# A nanobody against the helical face of a mobilization protein

The nanobody covers a helical surface of the target, a mobilization protein, where aromatic and aliphatic side chains lie among charged ones.

Target sequence: MDIELLHIKCKESTRKAFNEYKRQVDVRLFPFDKGLHENLKAQMFQDIGMSVTKYFVNNYSLSLEQLKYLDNTLNEYKMLAGKTADNYSKRHFNI

Starting nanobody: EVQLVESGGGLVEAGGSLRLSCVASGLTISDFSMAWFRQVPGQEREFVSHINWDGSFTYYADSVKGRFTISRDNAKNAMYLQMNELKPDDTAVYYCAAWGVGEDSVDEDDEYDFWGQGTQVTVSS

Modelled complex:
Amino acid sequence: MDIELLHIKCKESTRKAFNEYKRQVDVRLFPFDKGLHENLKAQMFQDIGMSVTKYFVNNYSLSLEQLKYLDNTLNEYKMLAGKTADNYSKRHFNI
Amino acid sequence: EVQLVESGGGLVEAGGSLRLSCVASGLTISDFSMAWFRQVPGQEREFVSHINWDGSFTYYADSVKGRFTISRDNAKNAMYLQMNELKPDDTAVYYCAAWGVGEDSVDEDDEYDFWGQGTQVTVSS
């Protein structure tokens, strides 16, 4: 498994997922609240996980140890996305 | 300004040991997962080892398992690579890298990926 490619794909998916989060938050005409924020974060996490996992499972034969590394790496980028969304929500909407 | 500075490289005989350090400034490494990579001129950069932000998960390339140990000391804002049983094939420039899982925003692509300048390790036979 190409480790640098894994991080490239994770960064691409994280950026796409956060841009979609921003788009949905920014187009709302009415109060953006904590419930919607958490739902949009959950969508980001699912989108990051699905896109990267499908790519690597479809293109590589992964050992159990490599699957653990993939899963750990995905969790790292999900945490980054979540912290970024939390900061965005606080700065722009004070929630 | 964020800087990652590697040190501890040098010339060592085969079978010997070196300890690399990566000291960060401008960022708090407890918010970051970190890794070591290495590169021989004319070859693709090779992954060596990874440690996540709290040290709870480590991962090693097959070529270094059992010989290298990654660690972190968040109080010193530093990451280390203990390299034992060194072989001539370990000769390379070693880089530390940090991936942001911290509080920083996703404003620019560069904030996901910080790299040091590298330290040369040369293993003589």

Every structure here is predicted, and every judgment of binding is computed from those structures rather than measured. Numbering is sequential along each chain and follows no antibody scheme. Substitutions are always in the binder, and each variant is made from and compared with the parent sequence, the best design so far.

## CDR3 and its neighbours in CDR1 and CDR2

W99T/G100Y alters CDR3, where Trp99 packs against target His7 and hydrogen-bonds to it and to target Tyr77, while Gly100 grazes target Leu80. Predicted binding is reduced. The variant has no reliable pose, so the lost indole and the added bulk are both possible causes.

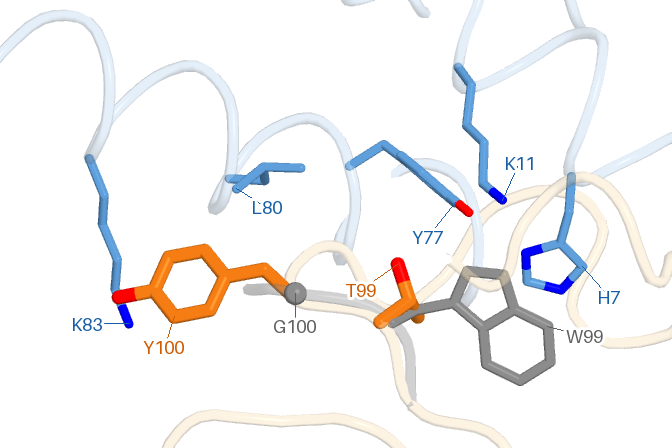
W99T/G100Y is overlaid on the parent pose, with old side chains gray, new ones orange, and target residues including His7, Tyr77 and Leu80 blue. Only one of the repeated predictions is pictured each time, with dashes for its possible hydrogen bonds; a bond that most other predictions lack is treated as absent in the text.

F57Y/W99R replaces the same tryptophan and adds a hydroxyl to CDR2 Phe57, which rests on target Tyr69 and Asn72. This variant ranks lower and cannot be placed with confidence. Arginine may sit poorly near the positive charge of target Lys11.

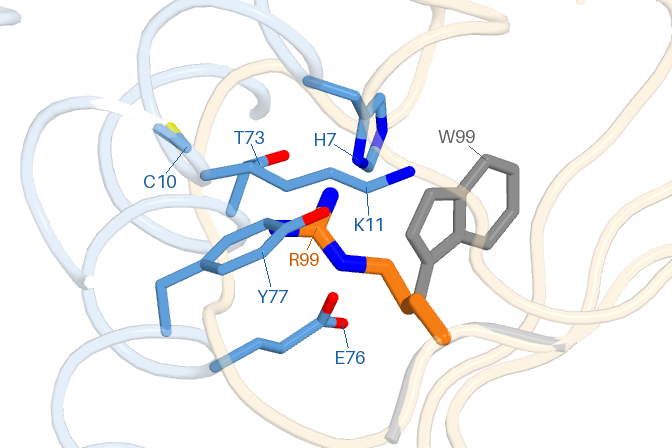
W99R is laid onto the parent pose beside target His7, Lys11 and Tyr77.

In Y59W/E103S/D104N, the CDR2 tyrosine lying against target Glu65 and Tyr69 grows, and two CDR3 acids that skim target Leu80, Lys83, Thr84 and Asn87 become neutral. The result is a poorer predicted binder. With its placement uncertain, contacts cannot explain why.

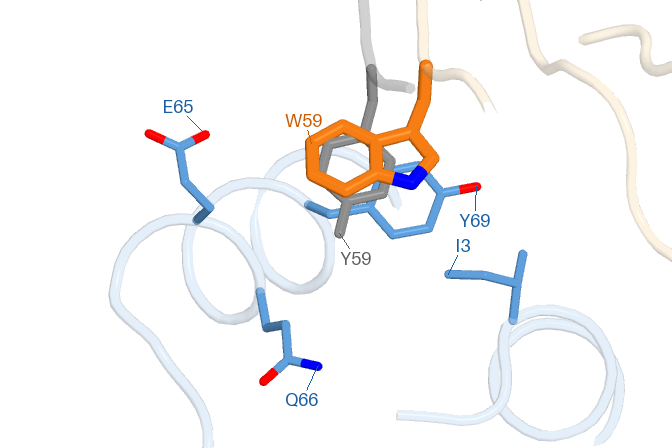
Y59W appears with target Ile3, Glu65, Gln66 and Tyr69.

F57H/W99Y/V101D exchanges the rings facing target Tyr69 and His7. It also puts an acid in place of CDR3 Val101, which touches target Glu76 and makes a backbone hydrogen bond to target Lys83. By the model, binding is less likely, and no dependable pose emerges. Repulsion between the new aspartate and target Glu76 could contribute.

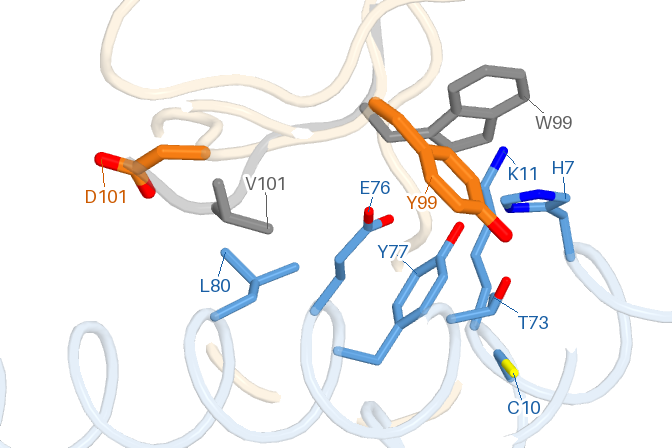
W99Y/V101D is overlaid on the parent pose near target His7, Glu76 and Tyr77.

S33R/F57S/W99H changes those same aromatic positions along with CDR1 Ser33, a hydrogen-bond partner of target Glu76. It ranks below the parent sequence, with no clear binding geometry. Arginine complements glutamate in charge but may not fit a serine's space, and the other substitutions remove aromatic surface.

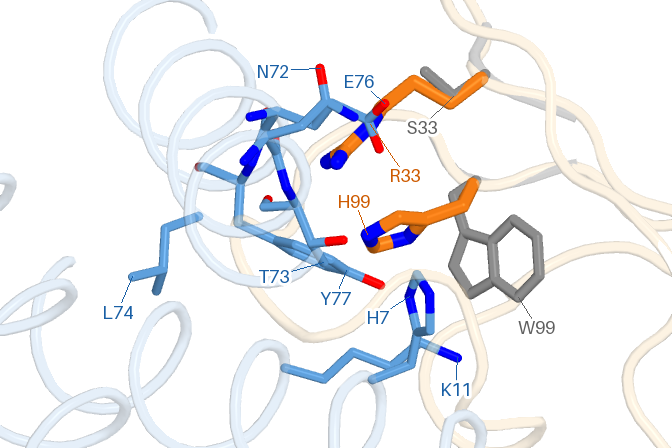
S33R/W99H is set on the parent pose with target His7, Glu76 and Tyr77.

H50S/W99N shortens both the tryptophan on target His7 and CDR2 His50, which lies against target Tyr69 and hydrogen-bonds to it and to target Glu76. Predicted binding falls, and the model settles on no pose. Small polar groups may fail to reach the partners of the original rings.

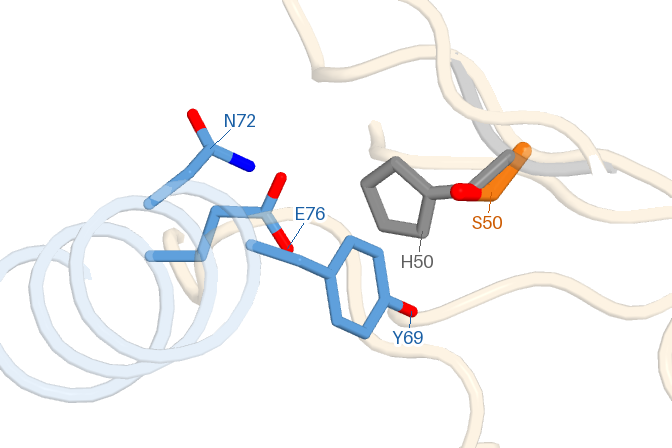
H50S is overlaid on the parent pose beside target Tyr69, Asn72 and Glu76.

W53D/G100W removes the CDR2 indole covering target Glu76 and Met79 and adds one at the glycine near target Leu80. This is a poorer predicted binder, of uncertain placement. An acid beside target Glu76 is plausibly unfavorable, as is bulk at binder position 100.

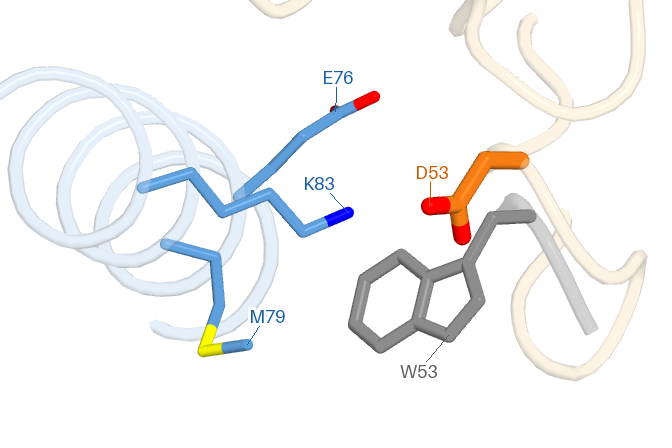
W53D is shown with target Glu76, Met79 and Lys83.

## The middle of CDR3

E103D/V106D/E108F lies wholly within CDR3. Glu103 only brushes target Lys83 and Asn87, Val106 sits against target Phe18 and Thr84, and Glu108 has no consistent partner. Predicted binding is greatly improved, and this variant becomes the parent sequence.

Binder Asp103 forms a salt bridge with target Lys83 and a backbone hydrogen bond to Asn87. Asp106 settles against target Asn87, Tyr88 and Arg91, pairing with the arginine and hydrogen-bonding to His92. Phe108 covers target Thr14, Arg15, Phe18 and Leu80. Binder residues 104 and 105 gain backbone hydrogen bonds, although Trp99 loses its hydrogen bond to target His7. The likely benefit is an acid at a basic site together with a ring on nonpolar surface, but no substitution is tested alone.

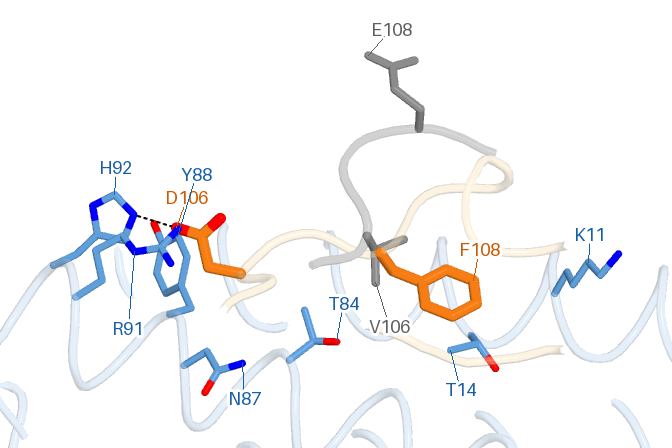
V106D/E108F is shown near target Thr14, Tyr88, Arg91 and His92, with the old binder laid onto the new pose.

D106G/D107S removes the acids paired with target Arg91 and Lys22, respectively. The modelled interface deteriorates sharply. Gly106 merely grazes target Lys22, Ser107 finds no lasting partner, and binder Asp103 and Ser105 lose their respective links to target Lys83 and Asn87. The acids together may therefore position the surrounding loop.

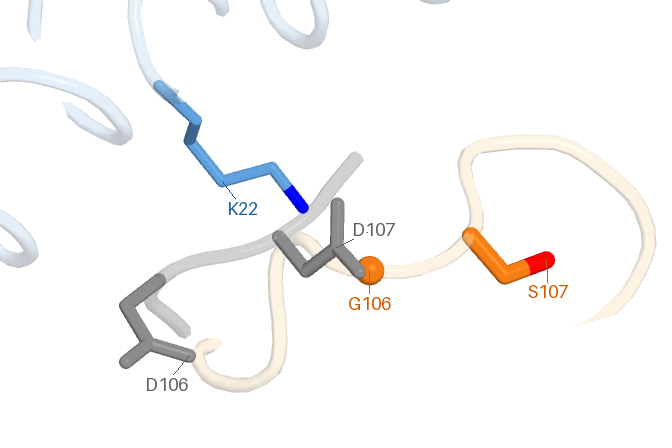
D106G/D107S appears with target Lys22, with the old binder laid onto the new pose.

## The CDR2 aromatics and the length of CDR3

F57Y/W99R returns on this parent sequence, where Phe57 contacts target Lys68, Tyr69 and Asn72, and Trp99 leans on target His7. It ranks far lower. Tyr57 hydrogen-bonds to the backbone of target Tyr69, and Arg99 to target His7 and Tyr77, but the arginine also approaches target Lys11. The salt bridge from framework Arg45 to target Glu4 disappears, as does the hydrogen bond from binder His50 to target Tyr69. Repulsion and these losses probably outweigh the new bonds.

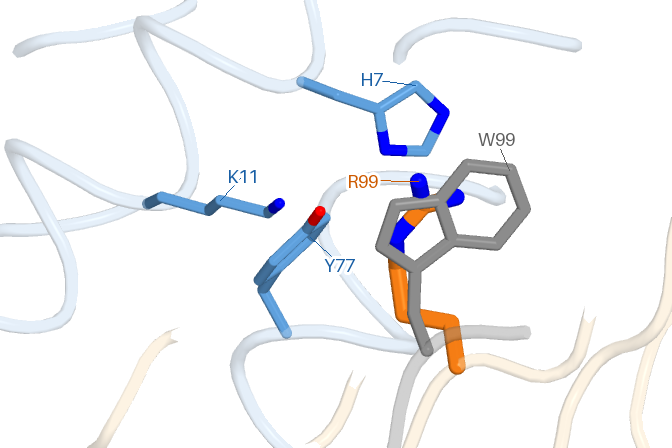
W99R is shown among target His7, Lys11 and Tyr77.

Y59R/D106F/D110Y replaces the tyrosine on target Glu65 and Tyr69, the aspartate engaging target Arg91 and His92, and a CDR3 acid with no regular contact. The model finds this variant much less likely to bind and gives no trustworthy pose. Losing the Asp106 salt bridge is one plausible cause.

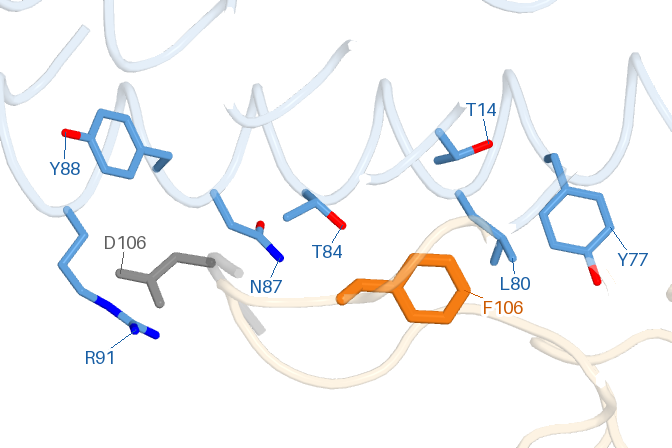
D106F is overlaid on the parent pose near target Asn87, Tyr88 and Arg91.

G102P/D106V/F108E puts proline at a glycine lightly touching target Lys83 and Asn87, and restores the starting residues at the positions now facing target Arg91 and Phe18. Predicted binding is reduced. Val106 meets target Phe18 and Asn87 but cannot form a salt bridge. Glu108 touches target Asn19 and makes a backbone hydrogen bond to Arg15, without the ring's broad packing. This supports the value of binder Asp106 and Phe108, though the proline may also matter.

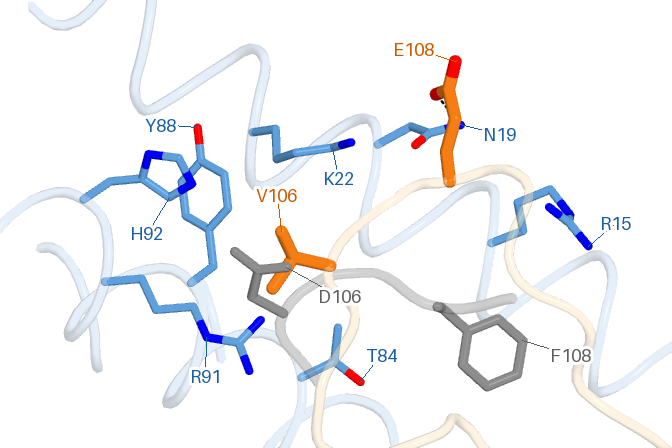
D106V/F108E appears with target Arg15, Asn19, Arg91 and His92.

D104I/S105A changes residues that make backbone hydrogen bonds to target Arg91 and Asn87, respectively. The variant ranks lower. Both new residues only skim target Arg91, and binder Asp103 loses its bonds to target Lys83 and Asn87. The polar side chains may support the loop shape that backbone bonding requires.

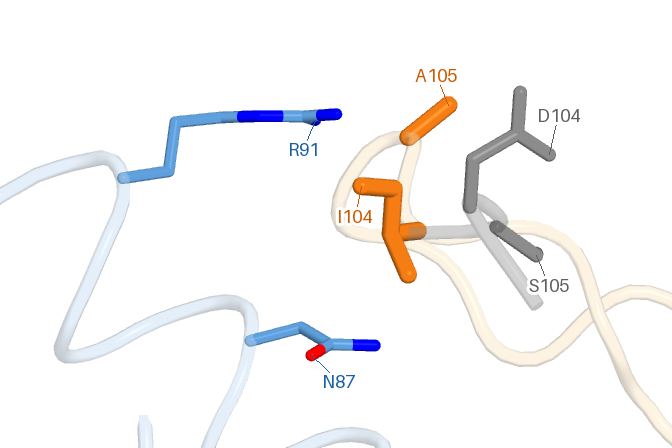
D104I/S105A is shown by target Asn87 and Arg91, with the old binder laid onto the new pose.

Y59F/W99Q takes the hydroxyl from the tyrosine on target Glu65 and Tyr69 and replaces the indole on target His7. The result is a far poorer predicted binder that cannot be reliably placed. Every variant lacking Trp99 ranks lower, which suggests that the indole matters, although it is never replaced alone.

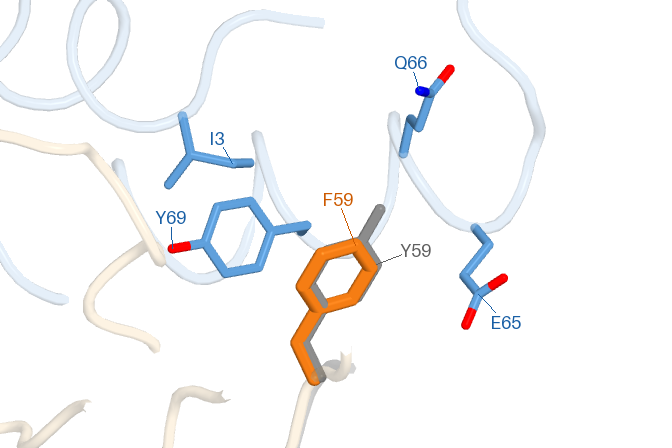
Y59F is laid onto the parent pose beside target Ile3, Glu65 and Tyr69.

## CDR2 and the flanks of CDR3

F57Y/E111F adds a hydroxyl to the ring on target Lys68, Tyr69 and Asn72, and replaces a CDR3 glutamate with no stable contact. The modelled interface improves, and both substitutions are carried forward. Tyr57 stays on target Tyr69 and Asn72, while Phe111 reaches target Lys11, Tyr77 and Leu80. That added packing probably outweighs a lost salt bridge between binder Asp31 and target Lys83, though the tyrosine's share is unknown.

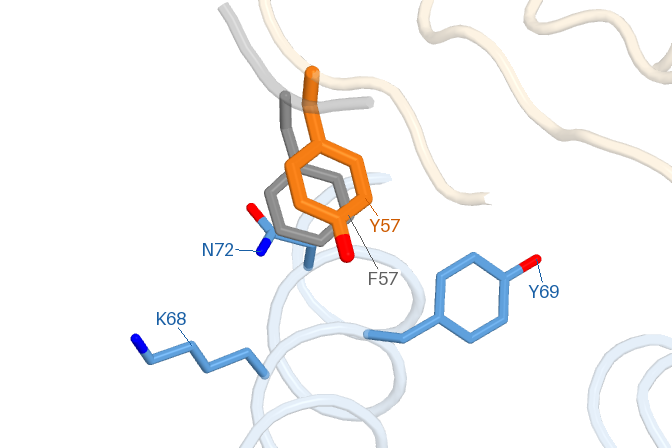
F57Y is shown with target Lys68, Tyr69 and Asn72.

G102D/D103E/F108L alters the glycine grazing target Lys83, the aspartate with a backbone hydrogen bond to target Asn87, and the ring on target Thr14, Arg15 and Phe18. Predicted binding is essentially unchanged, so the parent sequence stays. Glu103 keeps the backbone bond, and Leu108 fits against target Thr14, Phe18, Ala81 and Thr84. Nonpolar bulk may matter more than aromaticity at this position.

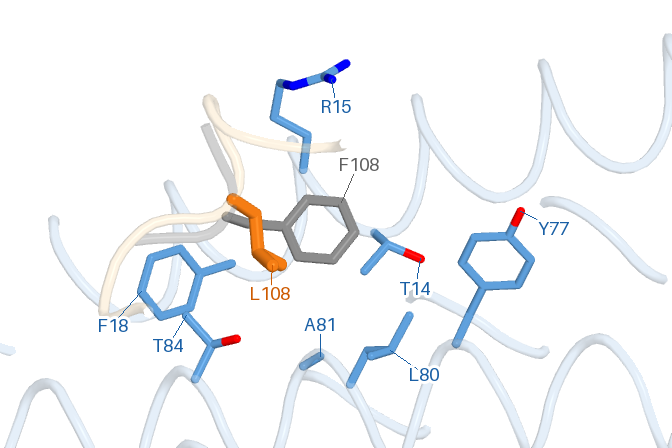
F108L appears among target Thr14, Arg15, Phe18, Ala81 and Thr84.

N52K/D113E lengthens a CDR2 residue in slight contact with target Glu76 and the CDR3 acid paired with target Lys11. The variant ranks higher and becomes the parent sequence. Lys52 lies against target Glu76, Glu113 keeps the salt bridge, and binder Trp53 gains contact with target Leu80. Closer packing and complementary charge may help, although Lys52 forms no modelled salt bridge and neither substitution is isolated.

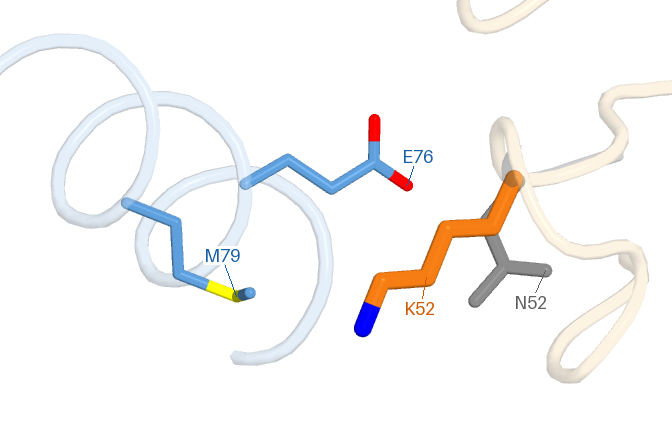
N52K is shown beside target Glu76 and Met79.

## The whole interface

The best design overall carries N52K/F57Y/E103D/V106D/E108F/E111F/D113E. It ranks far above the starting nanobody, and its interface is predicted with confidence.

Final sequence: EVQLVESGGGLVEAGGSLRLSCVASGLTISDFSMAWFRQVPGQEREFVSHIKWDGSYTYYADSVKGRFTISRDNAKNAMYLQMNELKPDDTAVYYCAAWGVGDDSDDFDDFYEFWGQGTQVTVSS

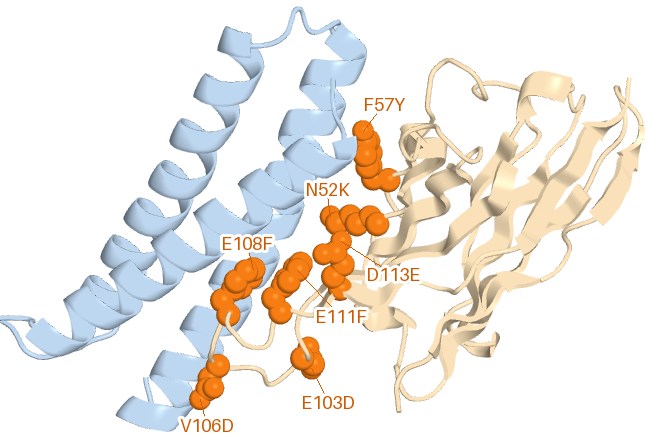
The final complex has the target in pale blue and the binder in pale orange, with side chains that differ from the start as orange spheres.

The predictions favor a CDR3 that offers acids to the target's basic residues: binder Asp106 to target Arg91, Asp107 to Lys22, Asp109 to Arg15, and an acid at 113 to Lys11. They also favor polar residues at binder positions 103 to 105, where backbone hydrogen bonds reach target Asn87 and Arg91. Nonpolar packing comes from phenylalanine or perhaps leucine at 108 against target Thr14 and Phe18, Phe111 against target Tyr77 and Leu80, and Trp99 against target His7.

Around target Glu76, the preferred design keeps binder Ser33 and His50 for hydrogen bonding and Lys52 and Trp53 for packing. Binder tyrosines 57 and 59 cover target Tyr69. The framework contributes Phe37, Arg45 and Phe47 at target Ile3 and Glu4, and Lys65 at target Glu65, but these positions are untested.

The predictions disfavor variants that replace Trp99, put bulk at Gly100, strip the acids from 106 and 107, or bring like charges near target Lys11 or Glu76. Because every variant combines substitutions, each preference at a single position remains an inference.